Changes to a minibinder against Bradyrhizobium catechol 2,3-dioxygenase

The target is catechol 2,3-dioxygenase from Bradyrhizobium, possibly just one domain of it.

Target sequence: MLDDAPLTIGIDRVGLAVRDVALSRDFFCECLGWRTVEENQGYPAAFVSDGGGIVTLWQVEGLANCVPFNHRNNVGLRHLALKVANLGALEALHTRAAAWPGTVIELAPRRSSKGTKMRFMVREPGGTRIEFTCMAPAQ

Starting binder sequence: MSRAEILANASPEELARIAIQAGLSAYIAVMSFLEAGVSPEKMARALAFMGVDSLKPYKKYFERRGYSELYDELEALLKELKRKQ

Predicted structure:
């Protein structure tokens, strides 16, 4: 047996509970350029992809009682990080995201603490926290 | 008292504080208040306390859900509240 080999080979998909599926779907598809992936679901949901993986968006059951996304105090997701090709693309995406209705910039573009990545963070219109990241230029 | 009853009885300022603390966009705040039975007049006042001047960025979402009449009413109320400022 290869004791160092992981038993999994990657993330298949990530499910996000969102306040409004149409708002989140439009953020992924119209702001980020993703496409919907057809799946037959009996529950209000949208499945979206950029070709590298799938995010599934699921409508919360009740808005009045919904627990807000809180990456500091809720056990669960702190953020979902998405790879962007380079710094130019990252800055262009930041400009688009900053102008997108219902989106909040939670961390402006900056170098990671280790210096190897450039990144920024948003709260997307459906209420989840998304990071965008690329390789930082060589020092 | 149920969560919906609490929201239905809240003042516009209390509704705004709840929405801000929960990090709600204007559209999600309206949909949450609608679910709780809050009147359009109270919704508009709450939105004003949140610093919302217009729902125009969300017009298509109101239309898609069949809430065009609510959108028109809220937009008119927000304009009136702004004029009185």
């Amino acid at each position: 047996m290869l004791d160092d080999a992981p038993l999994t080979i990657g993330i298949d998909r990530v499910g996000l509970a969102v306040r409004d599926v149409a708002l989140s779907r439009d953020f992924f598809c119209e702001c980020l350029g993703w496409r919907t992936v057809e799946e037959n679901q009996g529950y209000p949901a949208a499945f979206v992809s950029d070709g590298g993986g799938i995010v599934t968006l699921w409508q919360v059951e009740g808005l009045a009682n919904c627990v807000p996304f809180n990456h500091r105090n809720n056990v669960g997701l702190r953020h979902l990080a998405l790879k962007v090709a380079n710094l130019g693309a990252l800055e262009a995406l930041h400009t688009r995201a900053a102008a997108w209705p219902g989106t909040v910039i939670e961390l402006a573009p900056r170098r990671s603490s280790k210096g190897t990545k450039m990144r920024f963070m948003v709260r997307e219109p459906g209420g989840t926290r998304i990071e965008f990241t690329c390789m930082a230029p060589a020092q | 008292m149920s969560r919906a009853e609490i929201l239905a009885n809240a003042s516009p300022e209390e509704l705004a504080r709840i929405a801000i603390q929960a990090g709600l966009s204007a559209y999600i705040a309206v949909m949450s208040f609608l679910e709780a039975g809050v009147s359009p007049e109270k919704m508009a006042r709450a939105l004003a306390f949140m610093g919302v001047d217009s729902l125009k960025p969300y017009k298509k979402y109101f239309e898609r859900r069949g809430y065009s009449e609510l959108y028109d009413e809220l937009e008119a109320l927000l304009k009136e509240l702004k004029r009185k400022q």

All structures and outcomes here come from computation, and none has been measured.

I'd call Y27S a heavy loser for predicted binding against the starting design, which is our baseline until a mutant improves on it. Tyr27, in the binder's third helix, packs against the target's Leu23. With serine there, the model cannot place the binder reliably. Serine is probably too small and polar to cover the leucine as the aromatic ring does.

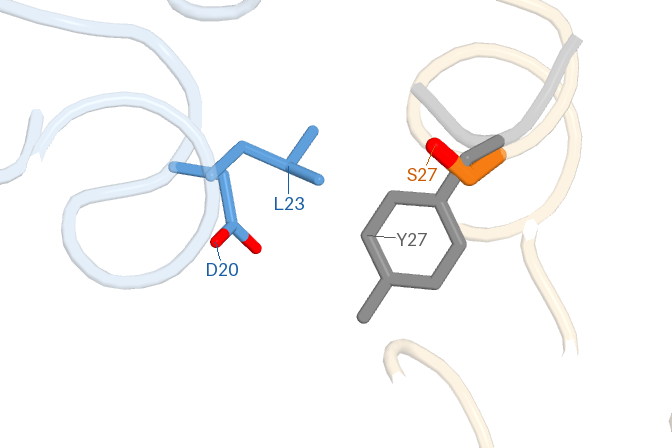
Y27S laid onto the earlier design's pose near target Asp20 and Leu23, with the old side chain in gray, the new one in orange and target residues in blue. Dashes in these pictures mark polar contacts in a single prediction; the text goes by what most predictions agree on, which may be fewer bonds.

If A22F, I28M and K60H are made together, binding is likely to be far poorer. In the baseline, the binder's Ala22 lies against target Pro68, Ile28 packs against Arg19, Asp20 and Leu23, and Lys60 forms salt bridges with Asp26 and Glu30. The mutant has no dependable pose. Phenylalanine adds bulk, methionine is more flexible than isoleucine, and histidine is mostly uncharged, but I cannot assign the loss to any one change.

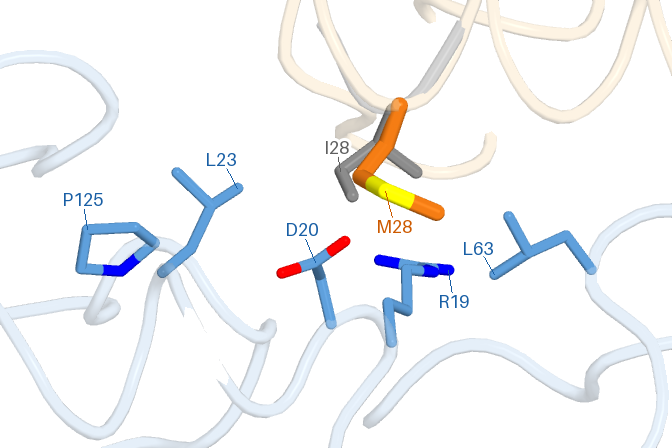
I28M laid onto the earlier design's pose, with target Arg19, Asp20, Leu23, Leu63 and Pro125.

The binder with R64K should bind about as avidly as the baseline. Arg64, in the binder's fifth helix, forms a salt bridge with target Asp26 while sitting close to the like-charged Arg25. Lysine loses the bridge and remains near Arg25, which suggests that this bridge adds little. Arg64 stays.

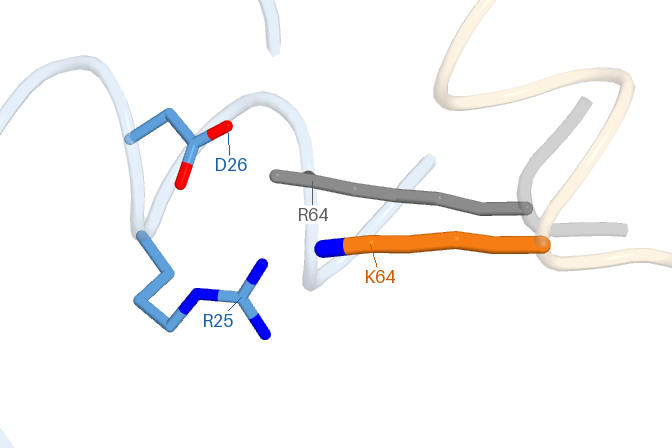
R64K with target Arg25 and Asp26.

With L7R in place, predicted binding stays level. Leu7, in the binder's first helix, rests on target Ala64. Arginine finds no lasting partner, and the binder's Arg3 also loses its packing against target Asn65. These contacts seem peripheral, and the baseline keeps Leu7.

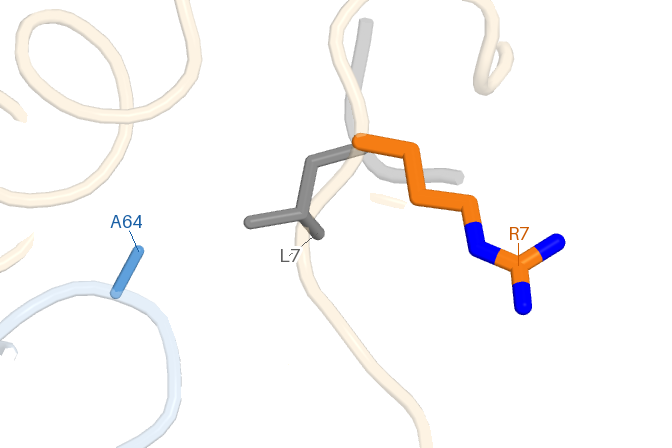
L7R with target Ala64.

I'd call E35P a loser for predicted binding. Glu35, in the binder's third helix, lies against target Gly62 and Leu63 and hydrogen-bonds to the backbone of Leu63 and Ala64. The proline mutant's placement is uncertain. Proline's side chain cannot make those bonds and may also distort the helix.

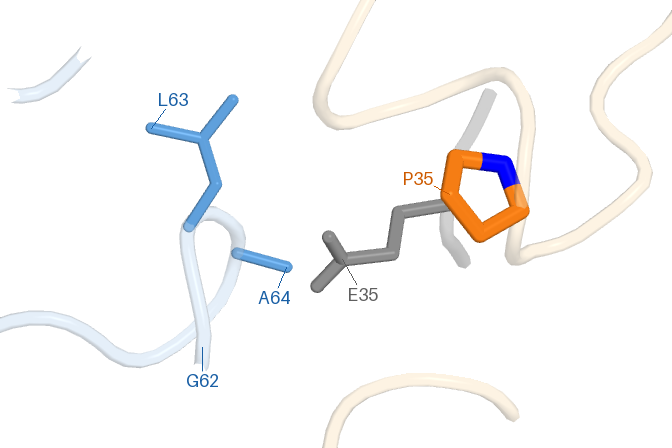
E35P with target Gly62, Leu63 and Ala64.

If S32R is made, binding is likely to be much poorer. The binder's Ser32, a turn earlier in the same helix, sits against target Leu63, and the arginine mutant yields no trustworthy complex. My inference is that a long, charged side chain does not fit where the helix meets this loop.

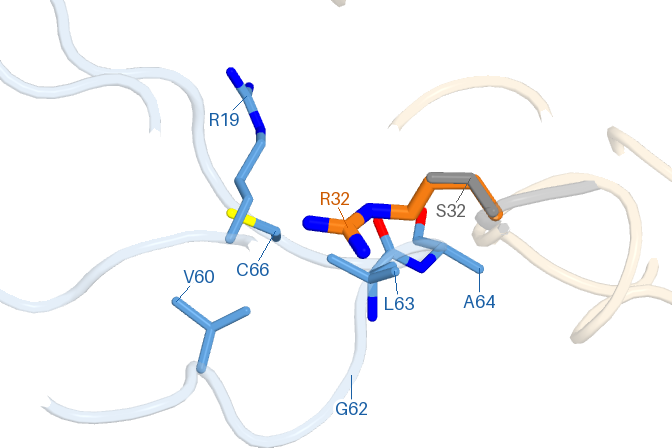
S32R laid onto the earlier design's pose, with target Arg19, Val60, Gly62, Leu63, Ala64 and Cys66.

The binder with E35Q should bind less avidly than the baseline. Glutamine keeps nearly the shape of glutamate, yet the pose is again unreliable. Backbone NH groups make good partners for a carboxylate, and a neutral amide is a weaker acceptor. Since both proline and glutamine fall short, the target's Leu63 and Ala64 probably favor the charged group itself.

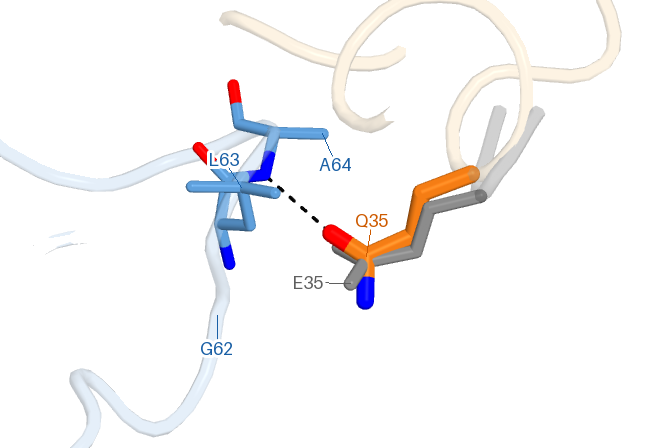
E35Q with target Gly62, Leu63 and Ala64.

With L24E in place, predicted binding rises, and this mutant becomes the baseline. Leu24, in the loop before the binder's third helix, packs against target Arg19. Glutamate only grazes that arginine, but the neighboring binder residue Gly23 gains a backbone hydrogen bond to it. An acid near Arg19 may be electrostatically helpful or may let the loop settle differently, though no salt bridge appears.

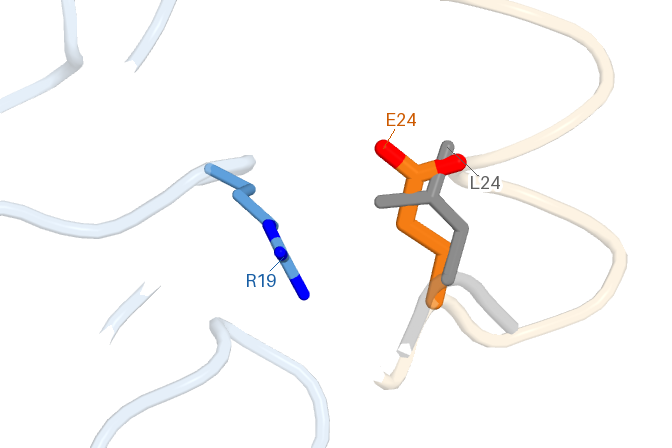
L24E with target Arg19.

I'd call the combination of Y58L, Y61K and R64K a heavy loser for predicted binding. The binder's Tyr58 packs against target Leu23 and Pro101 and hydrogen-bonds to the backbone of Gly102. Its Tyr61 packs against Ala22, Leu23 and Asp26 and hydrogen-bonds to Asp26. The mutant cannot be docked with confidence. R64K alone was neutral on the earlier baseline, so I suspect the loss of one or both tyrosines, which each combine a broad ring with a hydroxyl.

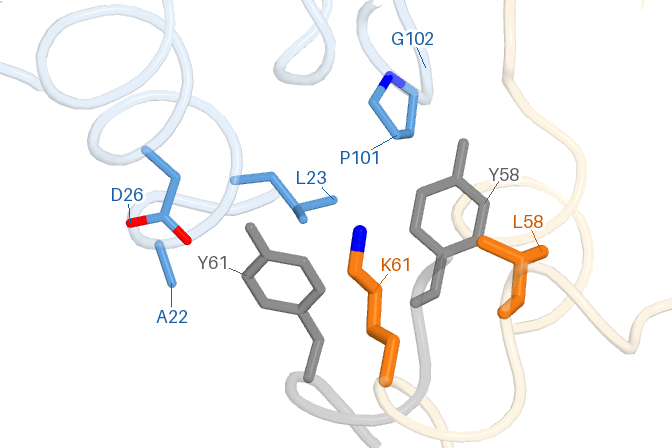
Y61K and Y58L with target Ala22, Leu23, Asp26, Pro101 and Gly102.

If M31L is made, binding is likely to be comparable. Methionine and leucine at this position in the binder's third helix both pack against target Leu63, as expected of similarly sized hydrophobic side chains. Elsewhere, the binder's Tyr27 gains packing against target Asp20, while its Gly23 loses the bond to Arg19. These shifts may offset each other, and the baseline is unchanged.

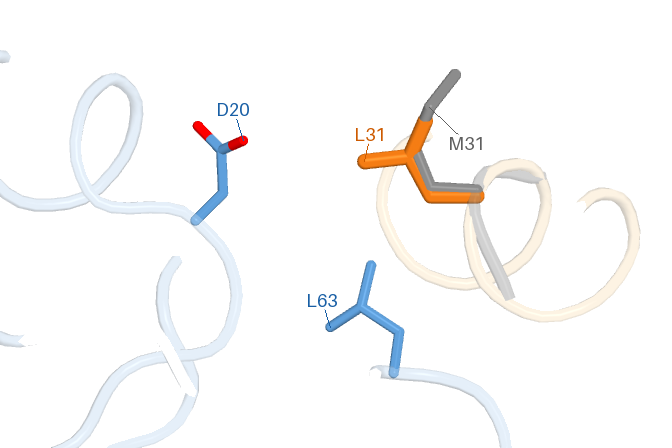
M31L with target Asp20 and Leu63.

The binder with A4V should bind about as avidly as the baseline. Ala4, in the binder's first helix, makes a backbone hydrogen bond to target Asn65. Valine preserves it and adds packing against target Ala64. As with L7R, contacts from this helix appear to have little leverage, and the change is not kept.

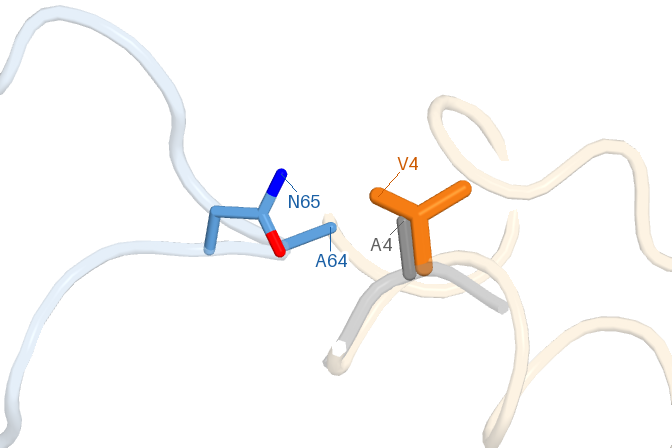
A4V with target Ala64 and Asn65.

With Y61E in place, predicted binding falls sharply. The binder loses the ring that covers target Ala22, Leu23 and Asp26, and no convincing pose remains. Glutamate would also put a negative charge beside Asp26, where tyrosine offers a hydrogen-bond donor. Both lost packing and repulsion could contribute.

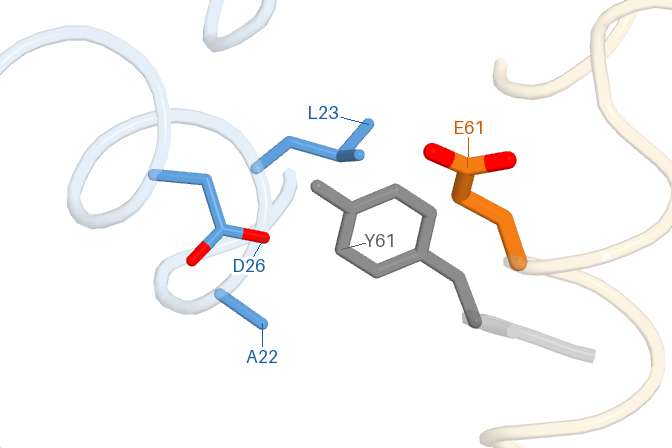
Y61E with target Ala22, Leu23 and Asp26.

I'd call Y61H a heavy loser for predicted binding. Histidine still touches target Leu23 and hydrogen-bonds to Asp26, but it no longer packs against Ala22 or Asp26. A hydrogen bond from a smaller ring therefore seems insufficient. Taken with the glutamate result, this suggests that the site needs tyrosine's full size and reach.

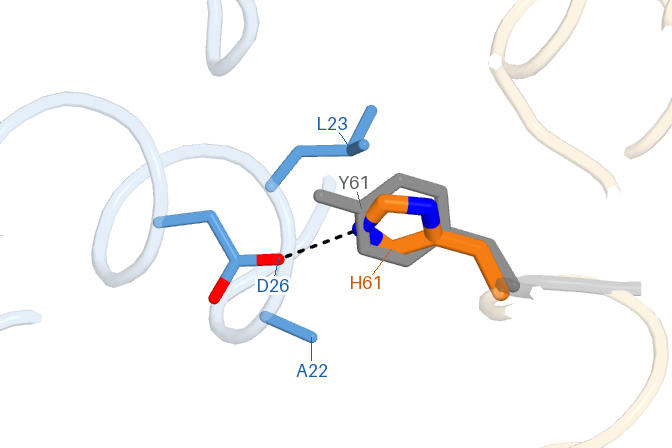
Y61H with target Ala22, Leu23 and Asp26.

If R65F is made, binding is likely to be far poorer. Arg65, in the binder's fifth helix, forms a salt bridge with target Asp20, and the phenylalanine mutant has no well-defined position on the target. A nonpolar ring cannot pair with the aspartate. This bridge appears to matter much more than that of Arg64, although the ring's shape could also be at fault.

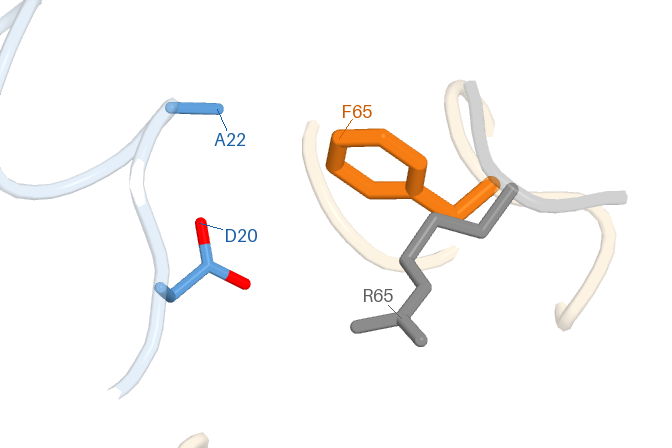
R65F with target Asp20 and Ala22.

The binder with S25N should bind far more avidly than the baseline, and it takes over that role with L24E retained. Ser25, in the loop before the binder's third helix, only brushes target Gly102. Asparagine packs against Gly102 and hydrogen-bonds to the backbone of Pro125. Its slightly longer side chain probably closes a gap and brings an amide within reach of the proline's carbonyl.

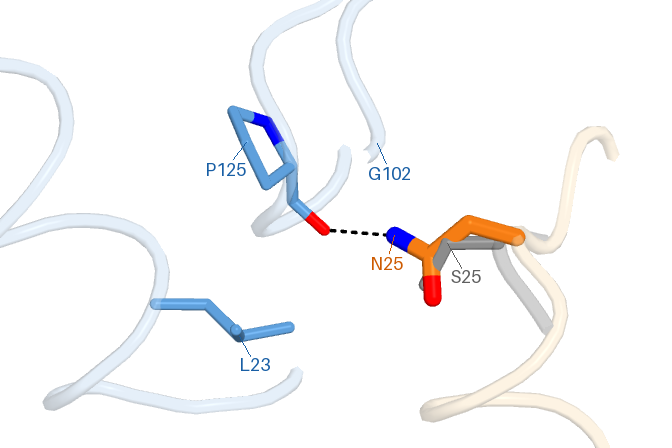
S25N with target Leu23, Gly102 and Pro125.

With A22K in place, predicted binding stays level. Ala22, in the binder's second helix, makes a backbone hydrogen bond to target Arg19. Lysine keeps it, hydrogen-bonds to the backbone of Leu63 and Ala64, and packs against Pro68. The added contacts do not explain the flat result, though immobilizing a flexible, charged side chain may cost what they gain. Ala22 stays.

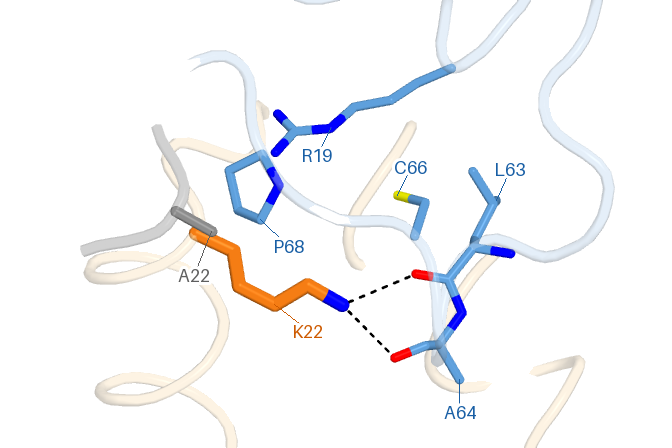
A22K with target Arg19, Leu63, Ala64, Cys66 and Pro68.

I'd call V30A, M31L and K84R together a winner for predicted binding, and all three are carried forward. In the binder's third helix, Leu31 packs against target Leu63, which Met31 hardly reaches in this baseline. Position 30 beside it and position 84 in the sixth helix make no persistent target contact before or after. Better packing at Leu63 is a plausible cause, but M31L alone was neutral on an earlier baseline, so the credit belongs to the combination.

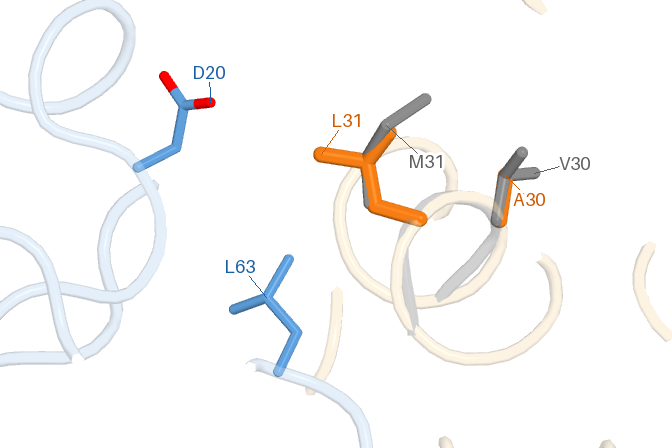
M31L and V30A with target Asp20 and Leu63.

That mutant is the best design overall. It carries L24E, S25N, V30A, M31L and K84R, has a confidently modelled interface, and is predicted to bind far better than the starting design.

Final binder sequence: MSRAEILANASPEELARIAIQAGENAYIAALSFLEAGVSPEKMARALAFMGVDSLKPYKKYFERRGYSELYDELEALLKELKRRQ

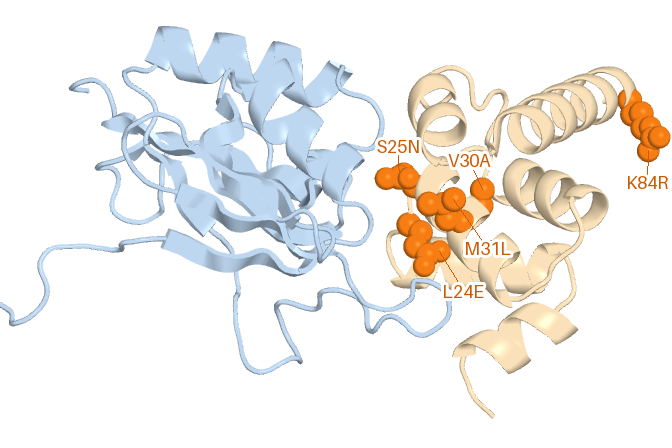
The whole final complex, with the target in pale blue, the binder in pale orange and the side chains that differ from the start as orange spheres.

The predictions favor a binder that surrounds the target's Leu23 with large side chains, here Tyr27, Ile28, Tyr58 and Tyr61. The evidence is clearest for tyrosine at binder positions 27 and 61, since Ile28 and Tyr58 were changed only in combinations. The target's acidic residues suit positive partners, with Arg65 facing Asp20 and Lys60 facing Asp26 and Glu30, though Lys60 was never changed alone.

Along the target's loops, the predictions favor side chains matched to exposed backbone: asparagine at binder position 25 for Pro125, and glutamate at 35 for Leu63 and Ala64. They also favor glutamate over leucine at 24 near target Arg19, and serine at 32 with a hydrophobic residue at 31 against target Leu63. They disfavor shrinking the tyrosines, placing an acid at 61, putting a long charged residue at 32, and removing the charge at 35 or 65. Binder positions 4, 7, 22 and 64 tolerate the single changes tried, and gaining contacts at 4 or 22 brings no predicted benefit.